Scientist: How does the starting antibody Fv sit on this Lactobacillales helix-turn-helix domain-containing protein?
Target: MLVDLQRIKAERMVRGLTQEDMARKLGWHDRSSYSRREQGITPLGADELIRIAEILDCTNDMSLFFKLDVPKKEQ
Starting design: VH: EVQLVESGGGLVQPGGSLRLSCAASGYNFNLHSTHWVRQAPGKGLEWVGYNILLLGESNYNEKFKGRFTISSDKSKNTAYLQMNSLRAEDTAVYYCSRKSQQNNFAYWGQGTLVTVSS VL: DIQMTQSPSSLSASVGDRVTITCRASQAIYGDLAWYQQKPGKAPKLLIYSASYLQTGVPSRFSGSGSGTDFTLTISSLQPEDFATYYCQESAVNSVTFGQGTKVEIK

The predicted pose of the binder on its target:
Amino acid sequence: MLVDLQRIKAERMVRGLTQEDMARKLGWHDRSSYSRREQGITPLGADELIRIAEILDCTNDMSLFFKLDVPKKEQ
Amino acid sequence: EVQLVESGGGLVQPGGSLRLSCAASGYNFNLHSTHWVRQAPGKGLEWVGYNILLLGESNYNEKFKGRFTISSDKSKNTAYLQMNSLRAEDTAVYYCSRKSQQNNFAYWGQGTLVTVSS
Amino acid sequence: DIQMTQSPSSLSASVGDRVTITCRASQAIYGDLAWYQQKPGKAPKLLIYSASYLQTGVPSRFSGSGSGTDFTLTISSLQPEDFATYYCQESAVNSVTFGQGTKVEIK
């Protein structure tokens, strides 16, 4: 499944959280580490996605963060 | 305190099957992947795969060609590695491990030995 | 899949030596490059995460550096307890690759 990075960004912004806020809440030492993942420069792993979803209070519906479940992808 | 304990290792004949268990405690099991890593005697570490309950997701090292299946039971806080069609080269210590928030293997079990021998 | 190649496969060194181990990825990695120490009969122990950050409780003689495809673990002054096998490790999207290991032996 493909992660919907734009949805992650939207949910972060709706909550008034900066990328620096996300890095701090994740316990990541470098704020650019979060930025690179949200921009798609650094691949986002499954565990990392769940940590982000915990901060965004979205673990009860992880489907929010995935693009359509079709085997052939259009990126 | 995060703890992981493997069990179920032992002696098995080629072509046989074995299921390993990884009992987890000290964290919300549903929210973390459980990885299996093996090490043949005198050899390096080899990633087998993972399962993560919240996402309903498993992924595997292609080397195992569907012979190995990783699953989890939320009610028991336990991950499983089902190994089928075992071969001599599957002889190894099998570890389960969990990643930290920084995406590295900070938490390991003690390992369980699987010996595949005639 | 990303392949991780460690150099050297083994080395002999004396207490007090500066030891350098390298890890090369087959393609650029921007995520968490980790280094592990393993002694016989024990599970691996995390030393370095995110290429350069020391895990809690790891002595400052260990350091990590690098980015992209080339990474280095350095032990500035080898101690008797540092004779072990060292592994680098990366996580790609939902997969994991270890280097083949570097055994550090007493000269």
């Amino acid at each position: 499944m493909l992660v919907d990075l734009q949805r992650i960004k939207a949910e972060r912004m709706v909550r008034g959280l900066t990328q620096e806020d996300m890095a701090r809440k994740l316990g990541w030492h470098d704020r650019s580490s979060y930025s690179r993942r949200e921009q798609g420069i650094t691949p986002l792993g499954a565990d990392e996605l769940i940590r982000i979803a915990e901060i965004l209070d979205c673990t009860n519906d992880m489907s929010l963060f995935f693009k359509l479940d079709v085997p052939k992808k259009e990126q | 305190e995060v703890q992981l304990v493997e069990s179920g290792g032992g002696l098995v004949q080629p072509g046989g099957s074995l299921r390993l268990s990884c009992a987890a405690s000290g964290y919300n099991f549903n929210l973390h992947s459980t990885h299996w890593v093996r090490q043949a005697p005198g050899k390096g570490l080899e990633w087998v795969g993972y399962n993560i309950l919240l996402l309903g997701e498993s992924n595997y090292n292609e080397k195992f060609k569907g012979r190995f299946t990783i699953s989890s039971d939320k009610s028991k806080n336990t991950a499983y590695l089902q190994m089928n069609s075992l071969r001599a080269e599957d002889t190894a210590v099998y570890y389960c491990s969990r990643k930290s928030q920084q995406n590295n293997f900070a938490y390991w079990g003690q390992g369980t030995l699987v010996t595949v021998s005639s | 899949d990303i392949q991780m190649t460690q150099s050297p496969s083994s080395l002999s060194a004396s207490v007090g030596d500066r030891v350098t181990i390298t890890c090369r990825a087959s393609q650029a990695i921007y995520g968490d490059l980790a280094w592990y120490q393993q002694k016989p009969g024990k599970a691996p122990k995390l030393l370095i995460y995110s290429a350069s950050y020391l895990q809690t409780g790891v002595p400052s003689r260990f350091s990590g550096s690098g980015s992209g495809t080339d990474f280095t673990l350095t032990i500035s002054s080898l101690q008797p307890e540092d004779f072990a096998t060292y592994y680098c490790q990366e996580s790609a999207v939902n997969s994991v690759t270890f280097g083949q290991g570097t055994k550090v032996e007493i000269k």

Colleague: Every structure and binding outcome here is a prediction, with no measured affinity behind it. Numbering is sequential along the heavy chain (HC), light chain (LC) and target.

HC L31, I52, L54 and L55 cover a hydrophobic patch formed by target A46, I50, T59, M62 and F66. HC S33 hydrogen-bonds to target D47, and HC Q101 to the backbone of target L26. LC D32 forms a salt bridge with target R37, while LC Y49 and Y53 lie against target H29.

Scientist: What happens with HC Q102R+LC Y30P?

Colleague: Predicted affinity decreases sharply. HC Q102, in CDR-H3, originally grazes target L26, G27 and W28, and LC Y30, in CDR-L1, rests on target T42. The variant has no reliable pose. Arginine adds charge, while proline removes an aromatic ring and constrains the backbone; either could be responsible.

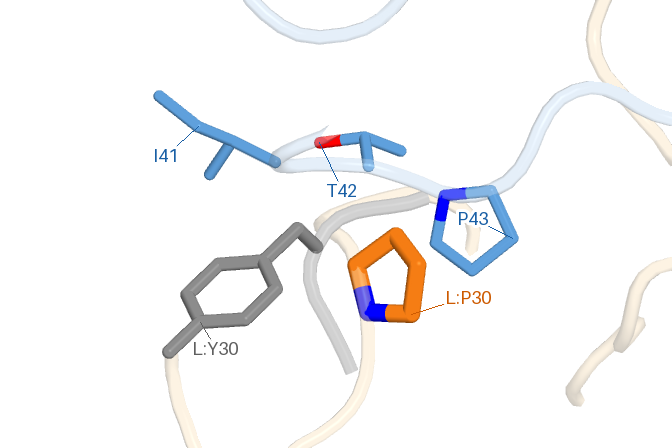
LC Y30P near target I41, T42 and P43, overlaid on the earlier pose, with the old side chain gray, the new one orange and target residues blue. Here and below, any dashes link polar atoms that lie close in one sampled model; the discussion ignores those that don't recur across predictions.

Scientist: What about HC H35K?

Colleague: The modelled interaction gets much weaker. This CDR-H1 histidine only brushes target D47. Lysine might seem a good partner for that acid, but no dependable pose emerges. Perhaps a long, charged side chain fits poorly at the loop's base.

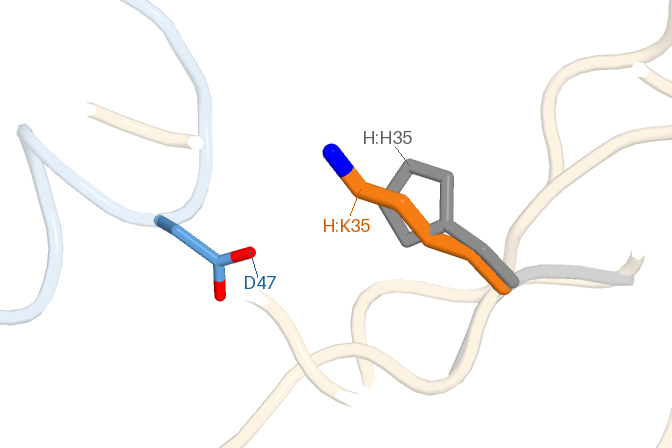
HC H35K beside target D47, overlaid on the earlier pose.

Scientist: And HC N103V?

Colleague: There is a large decrease in predicted affinity. The CDR-H3 asparagine makes glancing contact with target E48, and with valine the placement becomes uncertain. Valine's side chain cannot hydrogen-bond, which may matter beside a carboxylate.

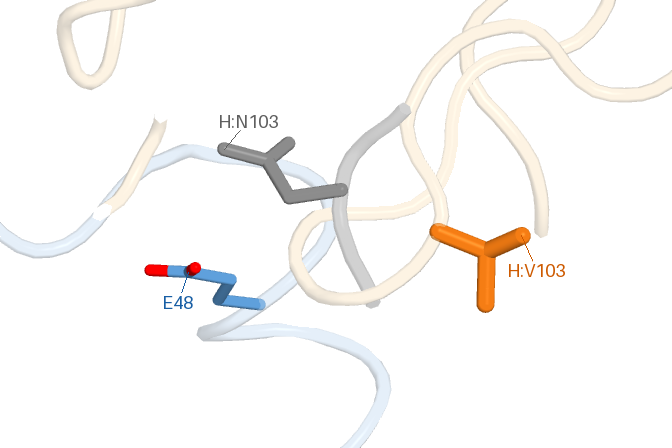
HC N103V beside target E48, overlaid on the earlier pose.

Scientist: How does HC L31E fare?

Colleague: It makes the modelled interaction far weaker. The CDR-H1 leucine nestles against target I50 and T59, with a backbone hydrogen bond to target R51. Glutamate yields no trustworthy pose, plausibly because it brings charge onto a hydrophobic surface.

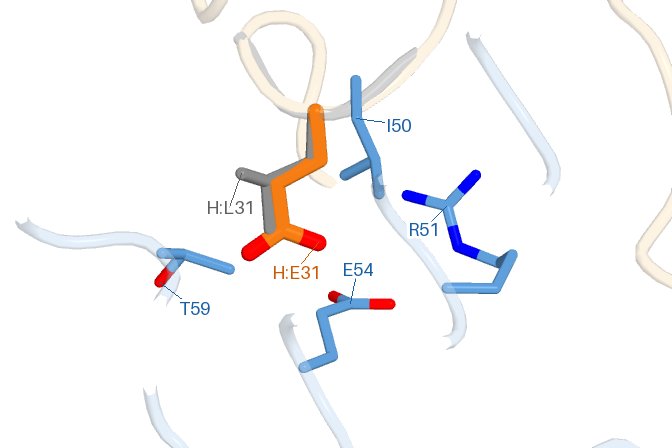
HC L31E with target I50, R51, E54 and T59, overlaid on the earlier pose.

Scientist: What does HC S33Y do?

Colleague: Predicted affinity decreases steeply. This CDR-H1 serine holds target D47 through backbone and side-chain hydrogen bonds. The tyrosine variant cannot be placed with confidence; its ring is probably too bulky for such a close approach.

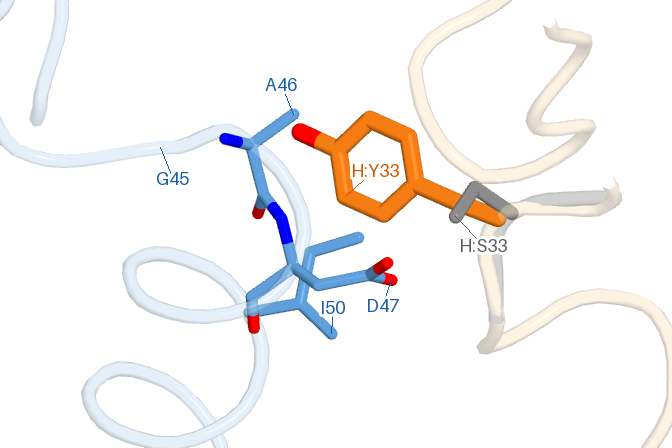
HC S33Y with target G45, A46, D47 and I50, overlaid on the earlier pose.

Scientist: How about HC E57V+LC Y49W?

Colleague: The modelled interaction gets stronger, making this the best design so far. In CDR-H2, glutamate skims target A46, whereas valine has no lasting contact. At framework position LC 49, tryptophan loses tyrosine's hydrogen bond to target H29 but still lies against it. HC N103 also gains a hydrogen bond to target E48. A broader ring or the removal of a charge could help, but their effects cannot be separated.

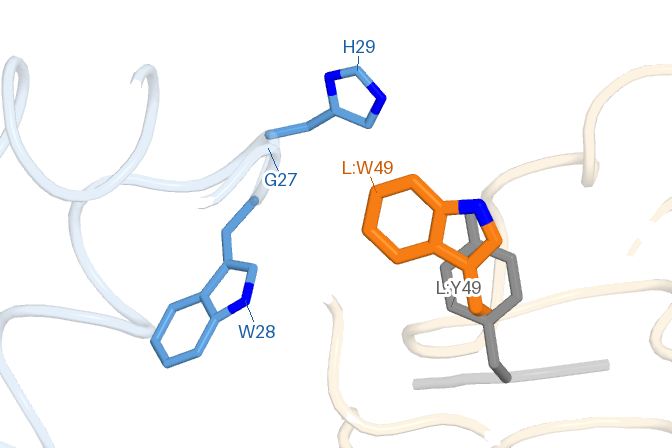
LC Y49W with target G27, W28 and H29.

Scientist: With both carried forward, what does HC Q101I give?

Colleague: Predicted affinity decreases. The CDR-H3 glutamine hydrogen-bonds to the backbone of target K25 and L26 while touching L26 and R51. Isoleucine keeps the packing but loses those bonds, and HC N103 stops packing against target E48. The amide seems to supply something hydrophobic bulk cannot.

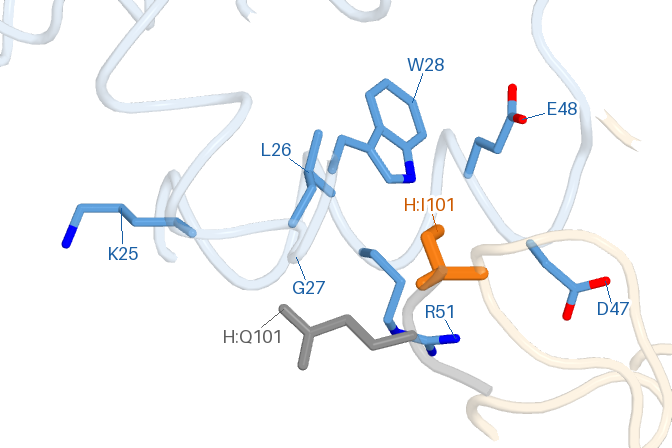
HC Q101I with target K25, L26, G27, W28, D47, E48 and R51.

Scientist: And HC N103R?

Colleague: The modelled interaction becomes much weaker. Asparagine now both hydrogen-bonds to target E48 and leans on it. Arginine keeps that packing, forms a salt bridge with E48 and bonds to the backbone of target P43, but also approaches the positive target R37. Repulsion or crowding may outweigh the new bonds.

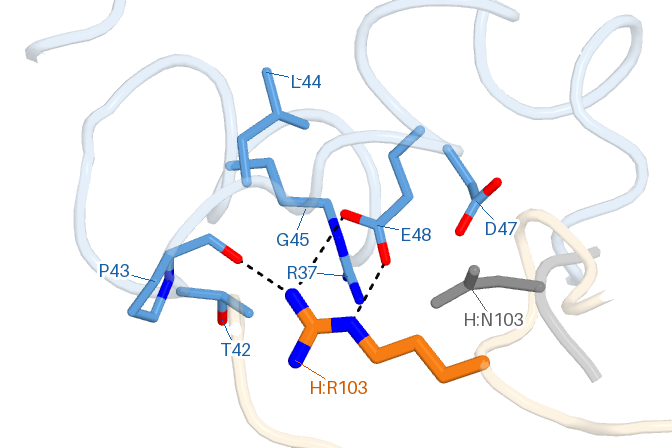
HC N103R with target R37, T42, P43, L44, G45, D47 and E48.

Scientist: What about HC N103K?

Colleague: Predicted affinity decreases greatly. Lysine gives up asparagine's hold on target E48 and finds no stable partner. HC K99 gains a salt bridge with target D47, but HC Q101 loses its bond to target K25 and its packing against L26. Taken together, valine, arginine and lysine suggest that this position needs a compact, neutral, polar side chain.

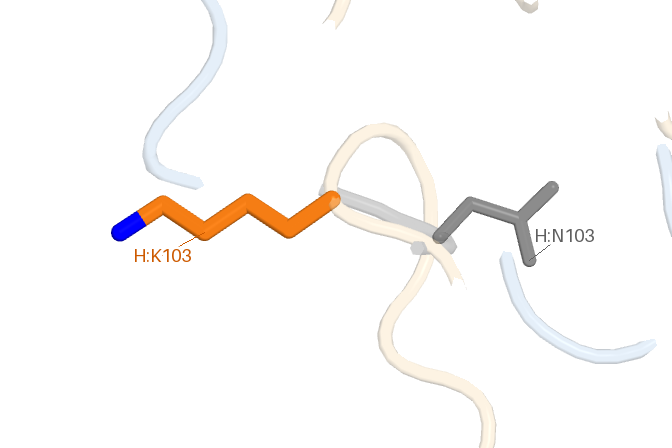
HC N103K, with the old binder overlaid on the new pose and no target residue near enough to draw.

Scientist: What comes of HC V57M?

Colleague: Predicted affinity increases, and this becomes the best design so far. Valine has no regular partner, but the longer, flexible methionine reaches target M1, which may add hydrophobic contact. Elsewhere, LC Y30 settles against target I41 and LC S50 hydrogen-bonds to target H29, so the benefit need not be purely local.

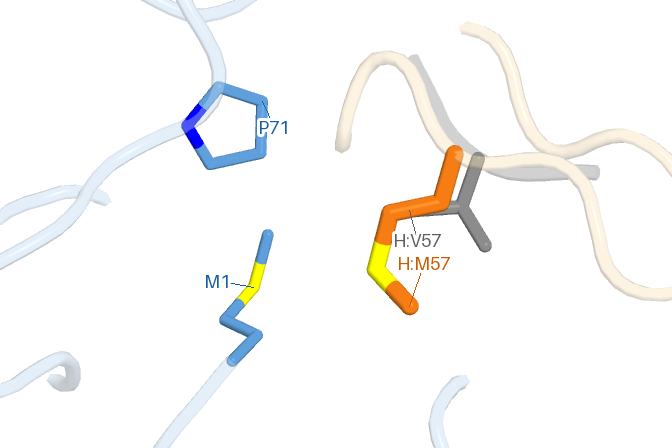
HC V57M with target M1 and P71.

Scientist: Keeping that methionine, how does HC L53N do?

Colleague: The modelled interaction weakens. Neither side chain at this CDR-H2 position consistently touches the target, so direct contacts don't explain it. However, packing is lost between HC L55 and target A46, HC Q102 and target W28, and LC Y30 and target R36. The leucine may support the loop's shape.

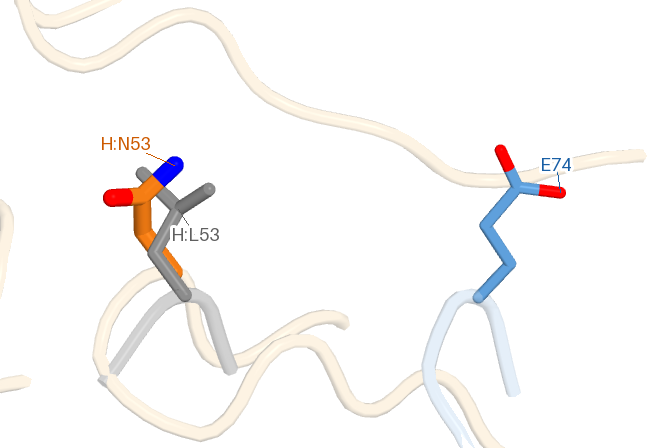
HC L53N with target E74.

Scientist: And HC Q102P?

Colleague: It brings a decrease in predicted affinity. Glutamine here bonds to the backbone of target G27 and lies along G27 and W28; proline keeps only the W28 contact. The pose shifts, HC Q101 loses its grip on target K25 and L26, and LC D32 comes near the like-charged target E48. Proline probably distorts CDR-H3 as well as removing the amide.

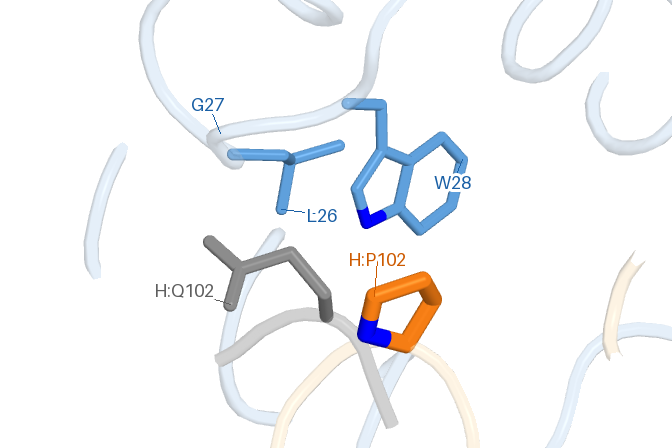
HC Q102P with target L26, G27 and W28.

Scientist: What happens with HC L31I+HC L53A?

Colleague: The modelled interaction gets far weaker. HC L31 touches target T59 and makes a backbone bond to target R51; isoleucine instead meets target I50 and E54. HC 53 stays out of regular contact as alanine. HC I52 gains packing with target A46, but HC L55 loses it, and the hydrogen bonds from HC H32 to target R51 and HC Q101 to target W28 disappear. Altered branching, lost loop support or both could be the cause.

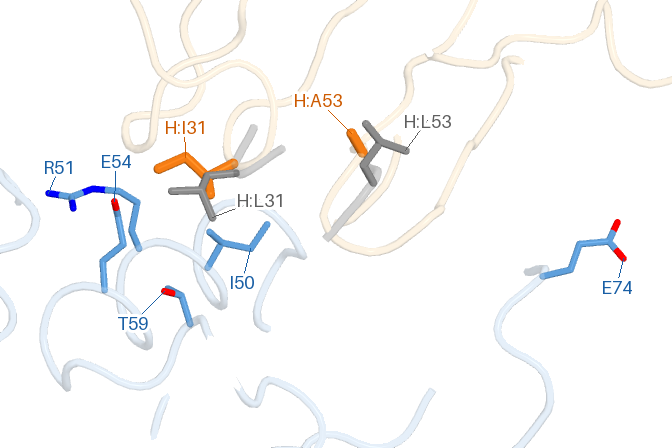
HC L31I+HC L53A with target I50, R51, E54, T59 and E74.

Scientist: How does HC L54A compare?

Colleague: Predicted affinity decreases. The CDR-H2 leucine presses against target I50 and M62, which alanine scarcely reaches. HC Q102 also loses its packing with target G27 and W28. The hydrophobic patch appears to need the larger side chain.

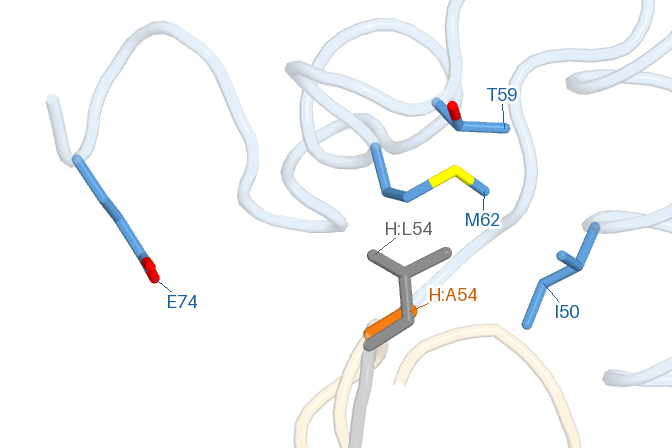
HC L54A with target I50, T59, M62 and E74.

Scientist: What does LC G31N do?

Colleague: The modelled interaction gets stronger, so the substitution is kept. Glycine in CDR-L1 makes no persistent contact, whereas asparagine hydrogen-bonds to target D30, S33 and R36. An amide can both donate and accept hydrogen bonds, which probably suits this mixed polar surface. LC W49 gains packing against target H29, while LC S50 loses its bond there.

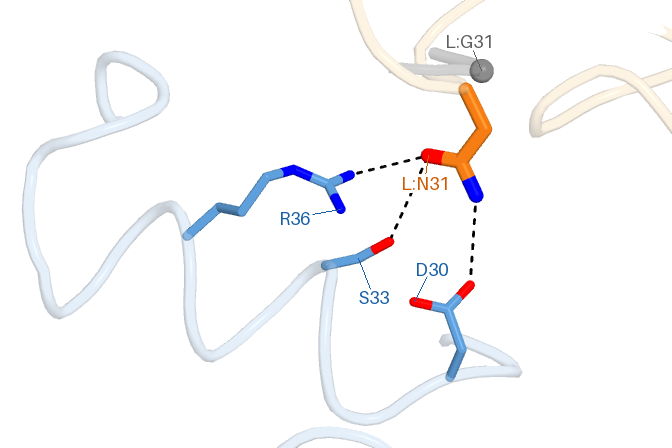
LC G31N with target D30, S33 and R36.

Scientist: Which design comes out best overall?

Colleague: That one, carrying HC E57M+LC G31N+LC Y49W relative to the start. Its predicted affinity is much higher, and its interface is modelled with confidence, although HC M57 touching target M1 is not among its established contacts.
Final design: VH: EVQLVESGGGLVQPGGSLRLSCAASGYNFNLHSTHWVRQAPGKGLEWVGYNILLLGMSNYNEKFKGRFTISSDKSKNTAYLQMNSLRAEDTAVYYCSRKSQQNNFAYWGQGTLVTVSS VL: DIQMTQSPSSLSASVGDRVTITCRASQAIYNDLAWYQQKPGKAPKLLIWSASYLQTGVPSRFSGSGSGTDFTLTISSLQPEDFATYYCQESAVNSVTFGQGTKVEIK

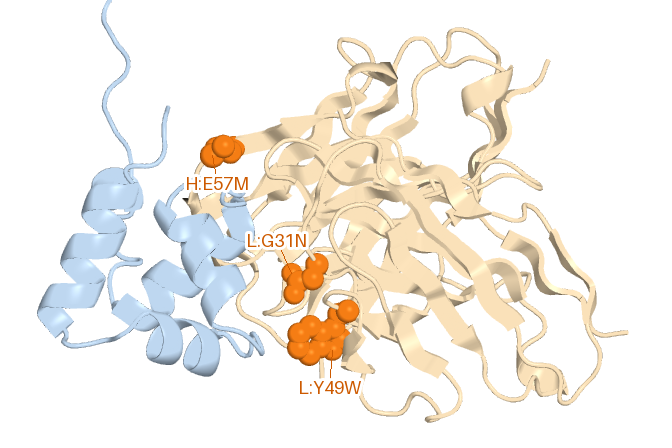
The final complex, with the target pale blue, the binder pale orange and side chains that differ from the start as orange spheres.

Scientist: So what does this target want from a binder?

Colleague: The predictions favor leucines at HC 31, 54 and 55, with HC I52, over the hydrophobic patch around target I50 and M62. Behind them, they prefer leucine at HC 53, and methionine over valine at HC 57.

Around that patch they favor neutral hydrogen-bonding groups: a small HC S33 for target D47, HC Q101 and Q102 for the backbone from target K25 to W28, HC N103 for target E48, and LC N31 for target D30, S33 and R36. The best design also keeps LC D32 paired with target R37, and aromatic rings at LC 49 and 53 against target H29.

They disfavor bulk at HC 33, shrinking HC 54, glutamate at HC 31, and replacing the CDR-H3 amides with hydrophobic residues or proline. Positive charge at HC 35 or 103 also fares badly in the models, despite the target acids nearby.